# A minibinder against the SRP19 protein of a Bathyarchaeota archaeon

The starting design was a 73-residue minibinder that laid a four-stranded sheet against its target, the signal recognition particle 19 kDa protein from Candidatus Bathyarchaeota archaeon. Every structure and outcome here came from prediction, and no binding was measured.

Target sequence: MADRVLKRPGKALIWPVNIDLTKTAGQGRKIRRELCVATPKLQEISRAAESLGLEYEVHKDASRPNSWWDKTGYIIVDKRHNSKRKILEMLASEIKRLRSA

Starting design: GNFRIIYADFRYNNVPEFEYIDYYFELESKKGLVKVDVEQYGEDDFDVYITDGDAKDVNYEEVAKFVIEQINQ

Predicted complex (target, then binder):
């Protein structure tokens, strides 16, 4: 029972820490720091998803299992043709662009 | 290139509507250390990440193939 891994077809779970250059991989960062942004906010991530035309759901006040004390929330994104890795890179890149605008 | 596992660990995660296994690897290569995360959502459903390390120009596909093979052993 507990060995079953459930798949969410076409969806990716995105936490702010996944693209945060101020965090270690053990804290939840999933891509190299040079591809990340500093201290991304959930609203910035949802705005980036909107700007990129991704379908997404916002889940406020949720914590990662390893960080129950840090209620950053997360978004669920429709992956379409992309891997989660690619989506993280796209979101981080778009946040950088929006911060520079 | 050839990789050798220096450290490996895993953790089961259950978030509402998402259940998956995280794997953590530290690999030795001729180009240096490679740190890799893997998320497994099903028997053939993996997301692989290169998170850190000193190795420059490491081939993502070679790393991913290697760690998935280790998981499937």
């Amino acid at each position: 029972m507990a060995d079953r891994v459930l798949k969410r077809p076409g969806k990716a779970l995105i936490w702010p820490v996944n693209i945060d250059l101020t965090k270690t991989a053990g804290q939840g960062r999933k891509i190299r720091r040079e591809l990340c942004v500093a201290t991304p906010k959930l609203q910035e991530i949802s705005r980036a998803a909107e700007s990129l035309g991704l379908e997404y759901e916002v889940h406020k006040d949720a914590s990662r299992p390893n960080s129950w004390w840090d209620k950053t929330g997360y978004i669920i994104v429709d992956k379409r043709h992309n891997s989660k890795r690619k989506i993280l890179e796209m979101l981080a890149s778009e946040i950088k662009r929006l911060r520079s605008a | 290139g050839n990789f050798r596992i220096i450290y490996a660990d895993f953790r089961y995660n259950n978030v509402p509507e998402f259940e998956y296994i995280d794997y953590y690897f530290e690999l030795e290569s001729k180009k240096g250390l490679v740190k890799v995360d893997v998320e497994q959502y099903g028997e053939d459903d993996f997301d692989v990440y290169i998170t850190d390390g000193d190795a420059k120009d490491v081939n993502y596909e070679e790393v991913a193939k290697f760690v998935i093979e280790q998981i499937n052993q």

The target presented a strongly basic surface. The binder's Asp22, Asp37 and Glu39 formed salt bridges with target Lys30, while its Glu17 and Asp52 paired with target Arg8 and Arg29, respectively. Binder Phe18 rested on the target's strands, and binder Tyr49 and Tyr60 lay against the helix carrying target Arg85.

Each round altered the reference, meaning the best design up to that point, and was compared with it.

## The sheet face and its edges

Round 1 put serine in place of Gly53 and glycine in place of Ala55, giving a poorer predicted binder. Both original residues had only grazed target Arg32, and the variant could not be placed on the target with confidence. Removing one glycine and adding another may have disturbed the backbone where strand 4 runs into a loop, but the two effects could not be separated.

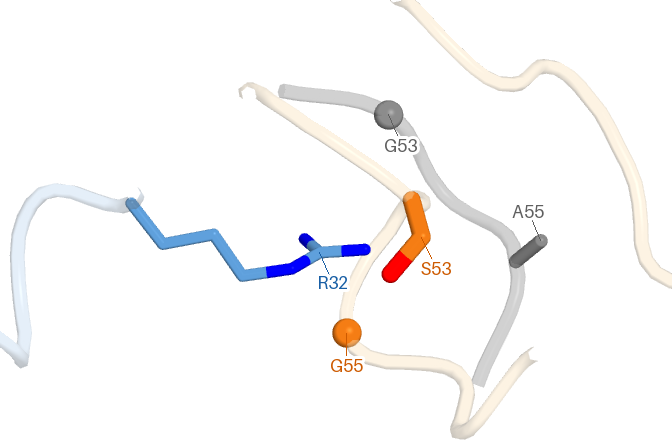
Serine in place of Gly53 and glycine in place of Ala55 near target Arg32, overlaid on the reference pose, with old side chains gray, new ones orange and target residues blue. These views use one predicted model apiece and draw its polar contacts as dashes; the description keeps to bonds found in a majority of the models.

In round 2, leucine in place of Phe18 and asparagine in place of Asp47 also made a poorer predicted binder. The phenylalanine had covered target Arg8, Lys11, Ala12, Leu13 and Ile76, and the aspartate had leaned on target Lys84. No dependable pose emerged. Leucine offers less surface than a ring, and asparagine gives up a charge beside a lysine, so either could have been responsible.

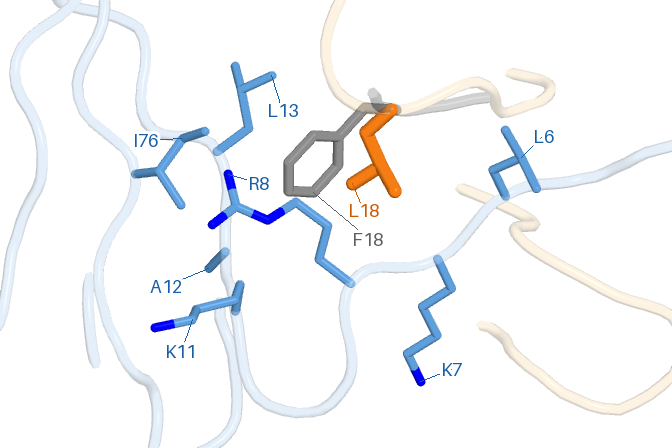
Leucine in place of Phe18, with target residues including Arg8, Lys11, Ala12, Leu13 and Ile76.

Serine in place of Asp52, alone in round 3, produced a far poorer predicted binder. The aspartate had formed a salt bridge with target Arg29, which a short, neutral serine cannot do. The variant's placement became uncertain, suggesting that this charge pair helped hold the end of strand 4.

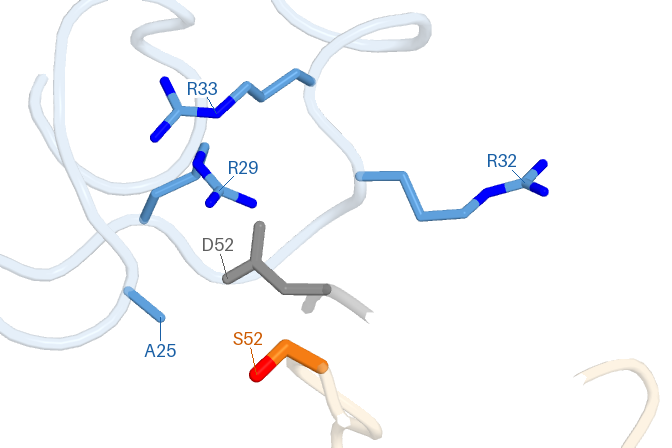
Serine in place of Asp52, with target Ala25, Arg29, Arg32 and Arg33.

Round 4 combined glutamate in place of Val15 with glutamate in place of Gln40, and the result was a far poorer predicted binder. Val15 had rested on target Pro65, whereas Gln40 had no lasting contact. There was no reliable new pose to inspect. A carboxylate against a nonpolar proline ring is a plausible liability, though the change at 40 may have contributed.

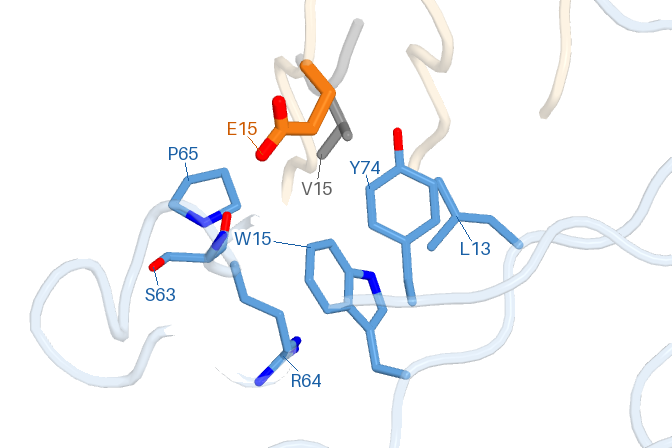
Glutamate in place of Val15, with target residues including Leu13, Trp15, Pro65 and Tyr74.

With alanine in place of Thr51 and lysine in place of Tyr60, round 5 gave a poorer predicted binder. Thr51 had nestled against target Ala25 and Lys30 and made a backbone hydrogen bond to target Arg29. Tyr60 had both lain against and hydrogen-bonded to target Arg85. The variant had no well-defined pose, perhaps because alanine filled less space or because lysine brought positive charge next to an arginine. The starting design remained the reference.

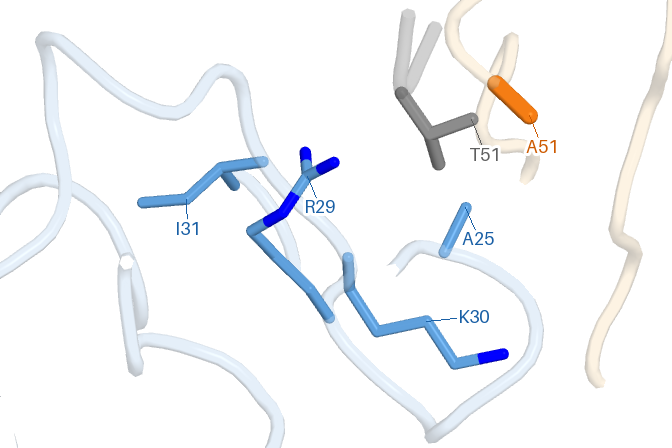
Alanine in place of Thr51, with target Ala25, Arg29, Lys30 and Ile31.

## Strand 1 and the body of the sheet

Round 6 introduced valine in place of Asn13 and methionine in place of Asn14, and the variant was about as good a predicted binder as the reference. A glancing contact with target Pro65 passed from binder position 13 to 14. Elsewhere, binder Glu17 gained packing on target His59 and Ile76, as did binder Asp37 on target Lys30. Binder Val15 lost its packing on target Pro65, and binder Tyr60 its hydrogen bond to target Arg85. Gains and losses apparently balanced, and the changes were not kept.

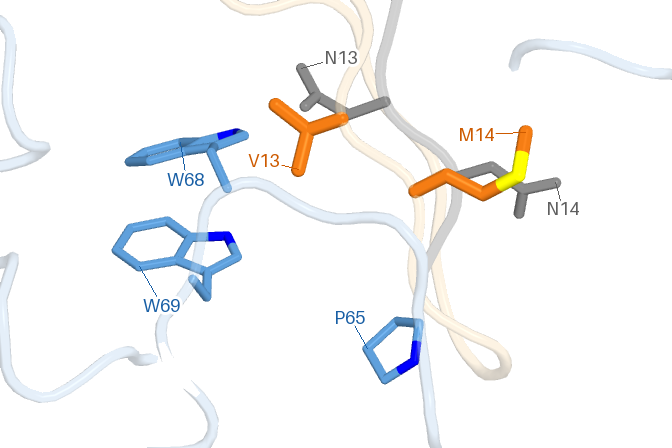
Valine in place of Asn13 and methionine in place of Asn14, with target Pro65, Trp68 and Trp69.

Aspartate in place of Tyr49 made round 7's design a far poorer predicted binder. The ring had sat among target Lys30, Lys84, Arg85 and Leu88, and without it the model found no convincing arrangement. An acid might seem suited to such neighbors, but lysine and arginine have long hydrocarbon stems. Together with the leucine, these probably formed a site that needed nonpolar bulk.

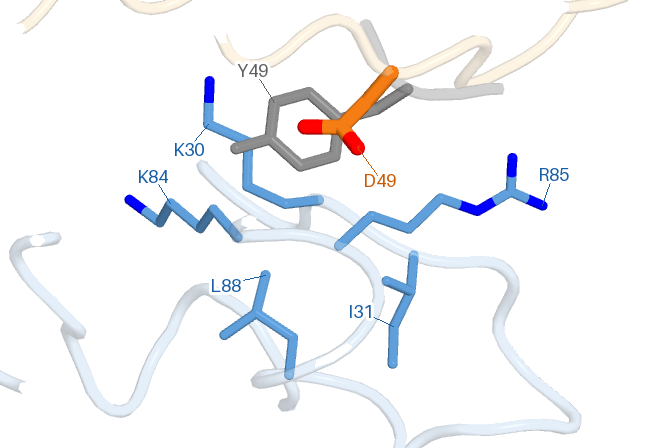
Aspartate in place of Tyr49, with target Lys30, Ile31, Lys84, Arg85 and Leu88.

In round 8, proline in place of Ile21 yielded a far poorer predicted binder. Ile21 had no persistent target contact, so the contacts did not explain why the pose became unreliable. Proline lacks a backbone amide hydrogen and fits badly within most strands, so it may have distorted strand 2 of the binder.

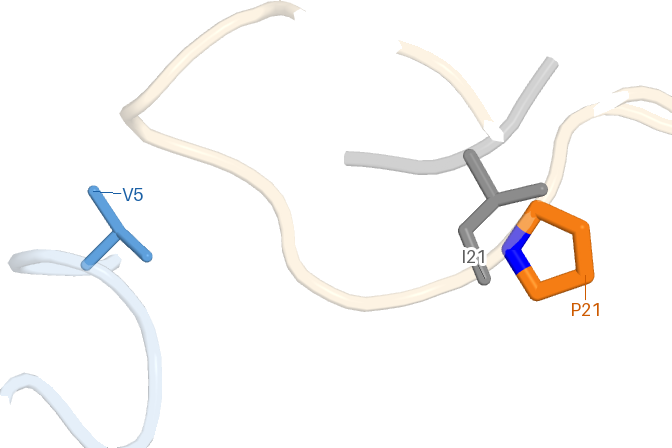
Proline in place of Ile21, with target Val5.

Round 9, with aspartate in place of Tyr41 and tyrosine in place of Asp52, gave a poorer predicted binder. Tyr41 had only brushed target Leu6, Lys7 and Lys84, while Asp52 had paired with target Arg29. The variant's position was uncertain. Losing that salt bridge would fit round 3, although removing the ring at 41 could also have mattered.

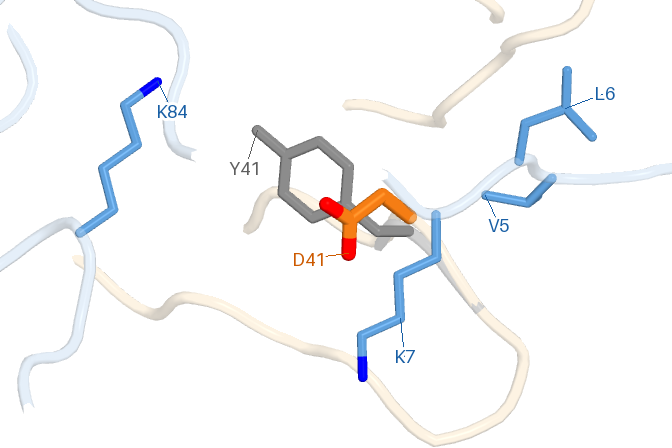
Aspartate in place of Tyr41, overlaid on the reference pose, with target Val5, Leu6, Lys7 and Lys84.

## Contacts with the Pro65 loop and the Arg85 helix of the target

A design with valine in place of Asn14 and lysine in place of Tyr60, in round 10, was a far poorer predicted binder. Asn14 had held no regular contact, whereas Tyr60 had engaged target Arg85, and no trustworthy pose remained. As in round 5, repulsion between lysine and arginine was a reasonable suspect, but the lysine again came with a second change.

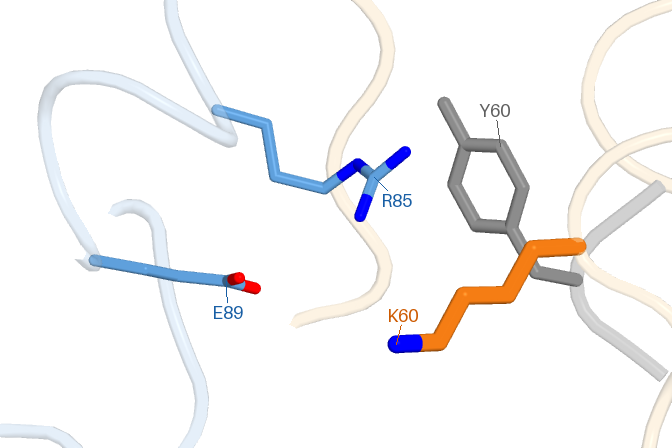
Lysine in place of Tyr60, with target Arg85 and Glu89.

Round 11 paired glutamine in place of Arg11 with tyrosine in place of Gly53, making a poorer predicted binder. Arg11 had rested against target Asn66, and Gly53 had lain just beside target Arg32. The model could not settle on a placement. Both variants that gave position 53 a side chain fared worse, which hinted at a preference for glycine without isolating it. The reference was still the starting design.

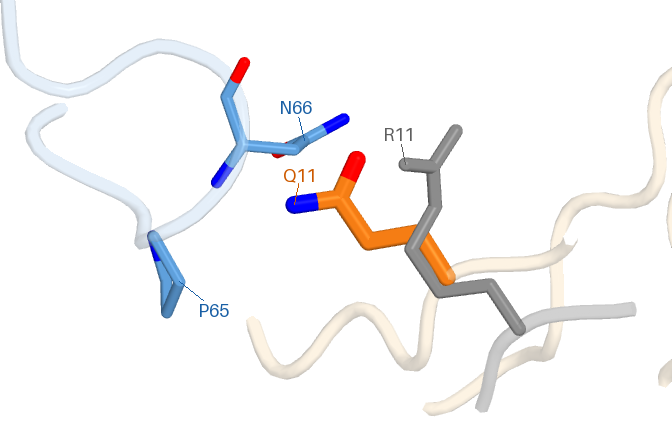
Glutamine in place of Arg11, with target Pro65 and Asn66.

Round 12 put phenylalanine in place of Tyr49, and the variant was a far better predicted binder. The new ring touched the same target residues as the old: Lys30, Lys84, Arg85 and Leu88. Binder Glu39 gained packing on target Lys84, while binder Arg11 came close to the like-charged target Arg64. Only a hydroxyl had been removed, and it had shown no hydrogen bond to the target. The likely reading is that the site favored a ring without a polar tip to bury. This design became the reference.

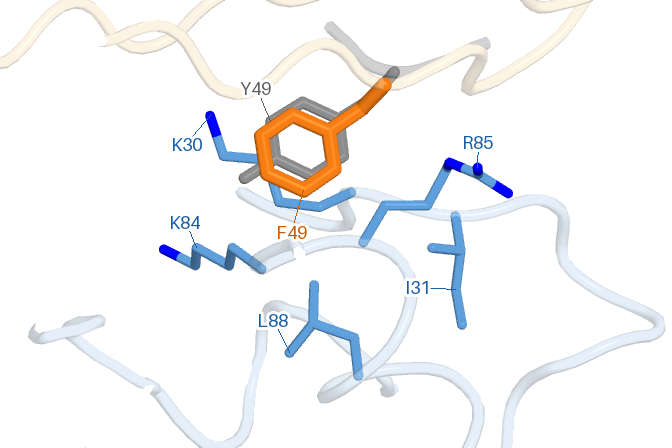
Phenylalanine in place of Tyr49, with target Lys30, Ile31, Lys84, Arg85 and Leu88.

Arginine in place of Phe49, in round 13, resulted in a far poorer predicted binder. The ring's packing among target Lys30, Lys84, Arg85 and Leu88 gave way to an ill-defined pose. Positive charge probably clashed with those basic neighbors. Since aspartate had also fared badly here, the site seemed to favor an uncharged ring over a charge of either sign, and Phe49 stayed.

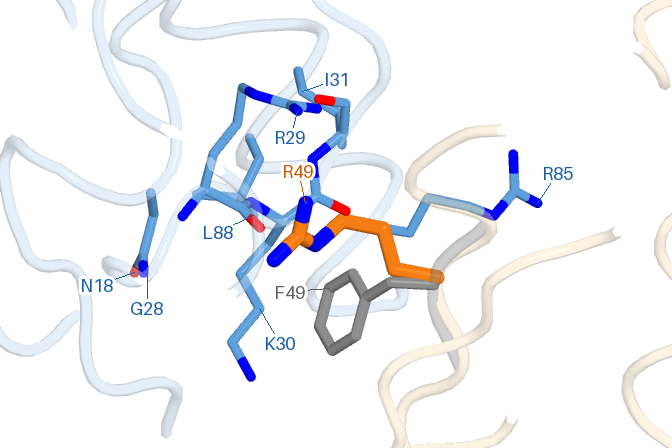
Arginine in place of Phe49, overlaid on the reference pose, with target residues including Lys30, Ile31, Arg85 and Leu88.

## The rim of the interface

In round 14, lysine in place of Arg11 and glycine in place of Pro16 gave a better predicted binder. Arg11 had been close to target Arg64, whereas the lysine, though still positive, lacked that contact and lightly touched target Asn66. Pro16 had skimmed target Tyr74, and the glycine made no consistent contact. Reduced repulsion or a freer loop could each explain the gain. Both changes entered the reference.

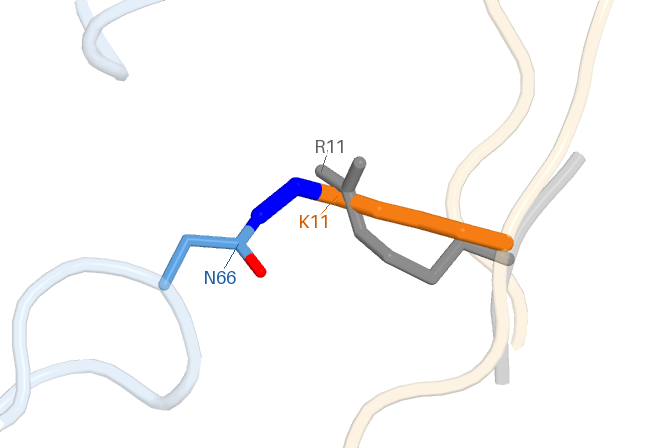
Lysine in place of Arg11, with target Asn66.

Alanine in place of Asn14 and serine in place of Asp54 made a better predicted binder in round 15. Asn14's faint contact with target Pro65 disappeared, position 54 had no stable contact before or after, and binder Phe18 stopped packing on target Arg8. These contacts did not account for the improvement, which may have arisen within the binder. Both changes were carried forward.

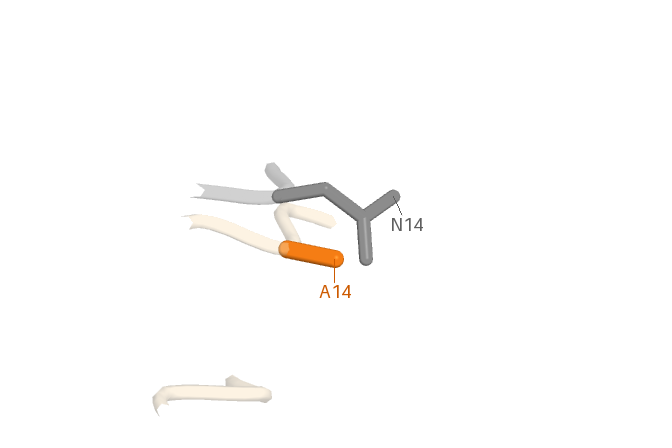
Alanine in place of Asn14, with no target residue near enough to be drawn.

Round 16 brought proline in place of Glu19 and glutamate in place of Asp45, producing a far poorer predicted binder. In the reference, Glu19 barely reached target Val5 and Asp45 formed a salt bridge with target Arg8. The variant had no credible pose. Proline in strand 2 recalled round 8, but the longer acid at 45 might also have upset the geometry of the salt bridge.

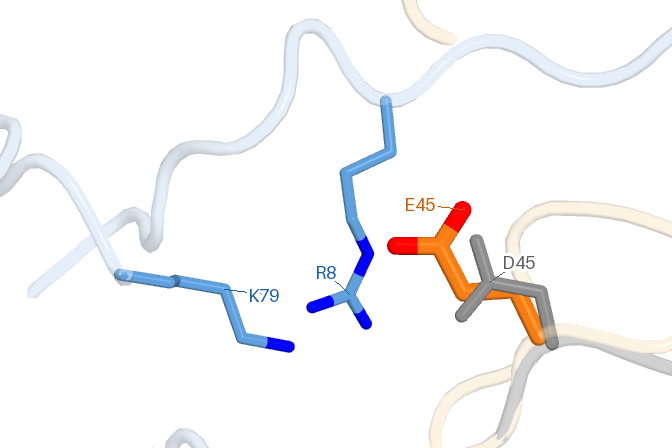
Glutamate in place of Asp45, overlaid on the reference pose, with target Arg8 and Lys79.

With tryptophan in place of Tyr60, round 17 gave a far poorer predicted binder. The tyrosine had been lying against target Arg85, by then without a hydrogen bond, and the variant could not be positioned reliably. Being aromatic was evidently not enough. Taken with the lysine variants, this suggested a need for a neutral ring of about tyrosine's size, whether to fit the target or the binder's own fold.

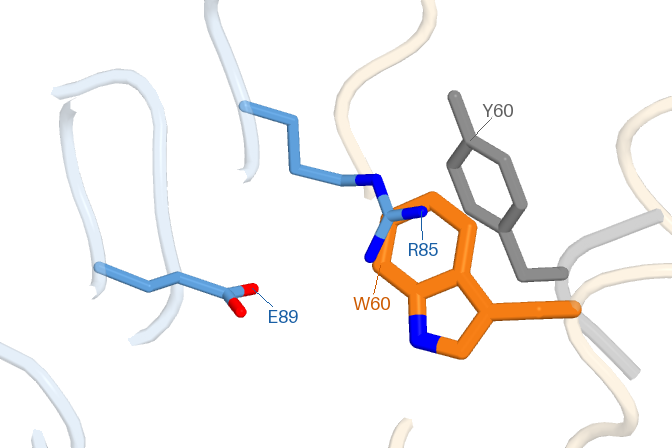
Tryptophan in place of Tyr60, overlaid on the reference pose, with target Arg85 and Glu89.

## The interface as a whole

The best design was the reference from round 15, carrying Lys11, Ala14, Gly16, Phe49 and Ser54. It was a far better predicted binder than the start, and its interface was modelled with confidence.

Final design: GNFRIIYADFKYNAVGEFEYIDYYFELESKKGLVKVDVEQYGEDDFDVFITDGSAKDVNYEEVAKFVIEQINQ

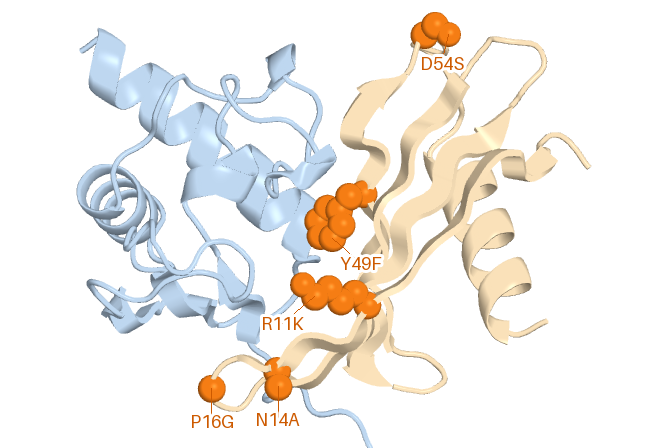
The final complex, with the target pale blue, the binder pale orange and the side chains that differ from the start shown as orange spheres.

The predictions favored nonpolar anchors surrounded by acids. The clearest preference was for phenylalanine at binder position 49, among target Lys30, Lys84, Arg85 and Leu88. They also favored keeping the binder's Tyr60 against target Arg85 and its Asp52 paired with target Arg29. With support only from paired changes, they favored a ring at binder position 18 over target Leu13 and Ile76, a small hydrophobe at 15 against target Pro65, and threonine at 51 beside target Ala25.

In the final model, binder Asp22, Asp37 and Glu39 converged on target Lys30, with Glu39 also reaching target Lys84, although these acids were never varied. Binder Asp45 and Asp47 paired with target Arg8 and Lys79, respectively. At the edges, binder Lys11 and Tyr12 hydrogen-bonded to target Asn66 and Arg4, and binder Gly53 and Ala55 made backbone hydrogen bonds to target Arg32.

The predictions argued against a charge or a hydroxyl at binder position 49, tryptophan at 60, loss of the acid at 52 and proline within strand 2. More tentatively, they disfavored lysine at 60 and any side chain at 53.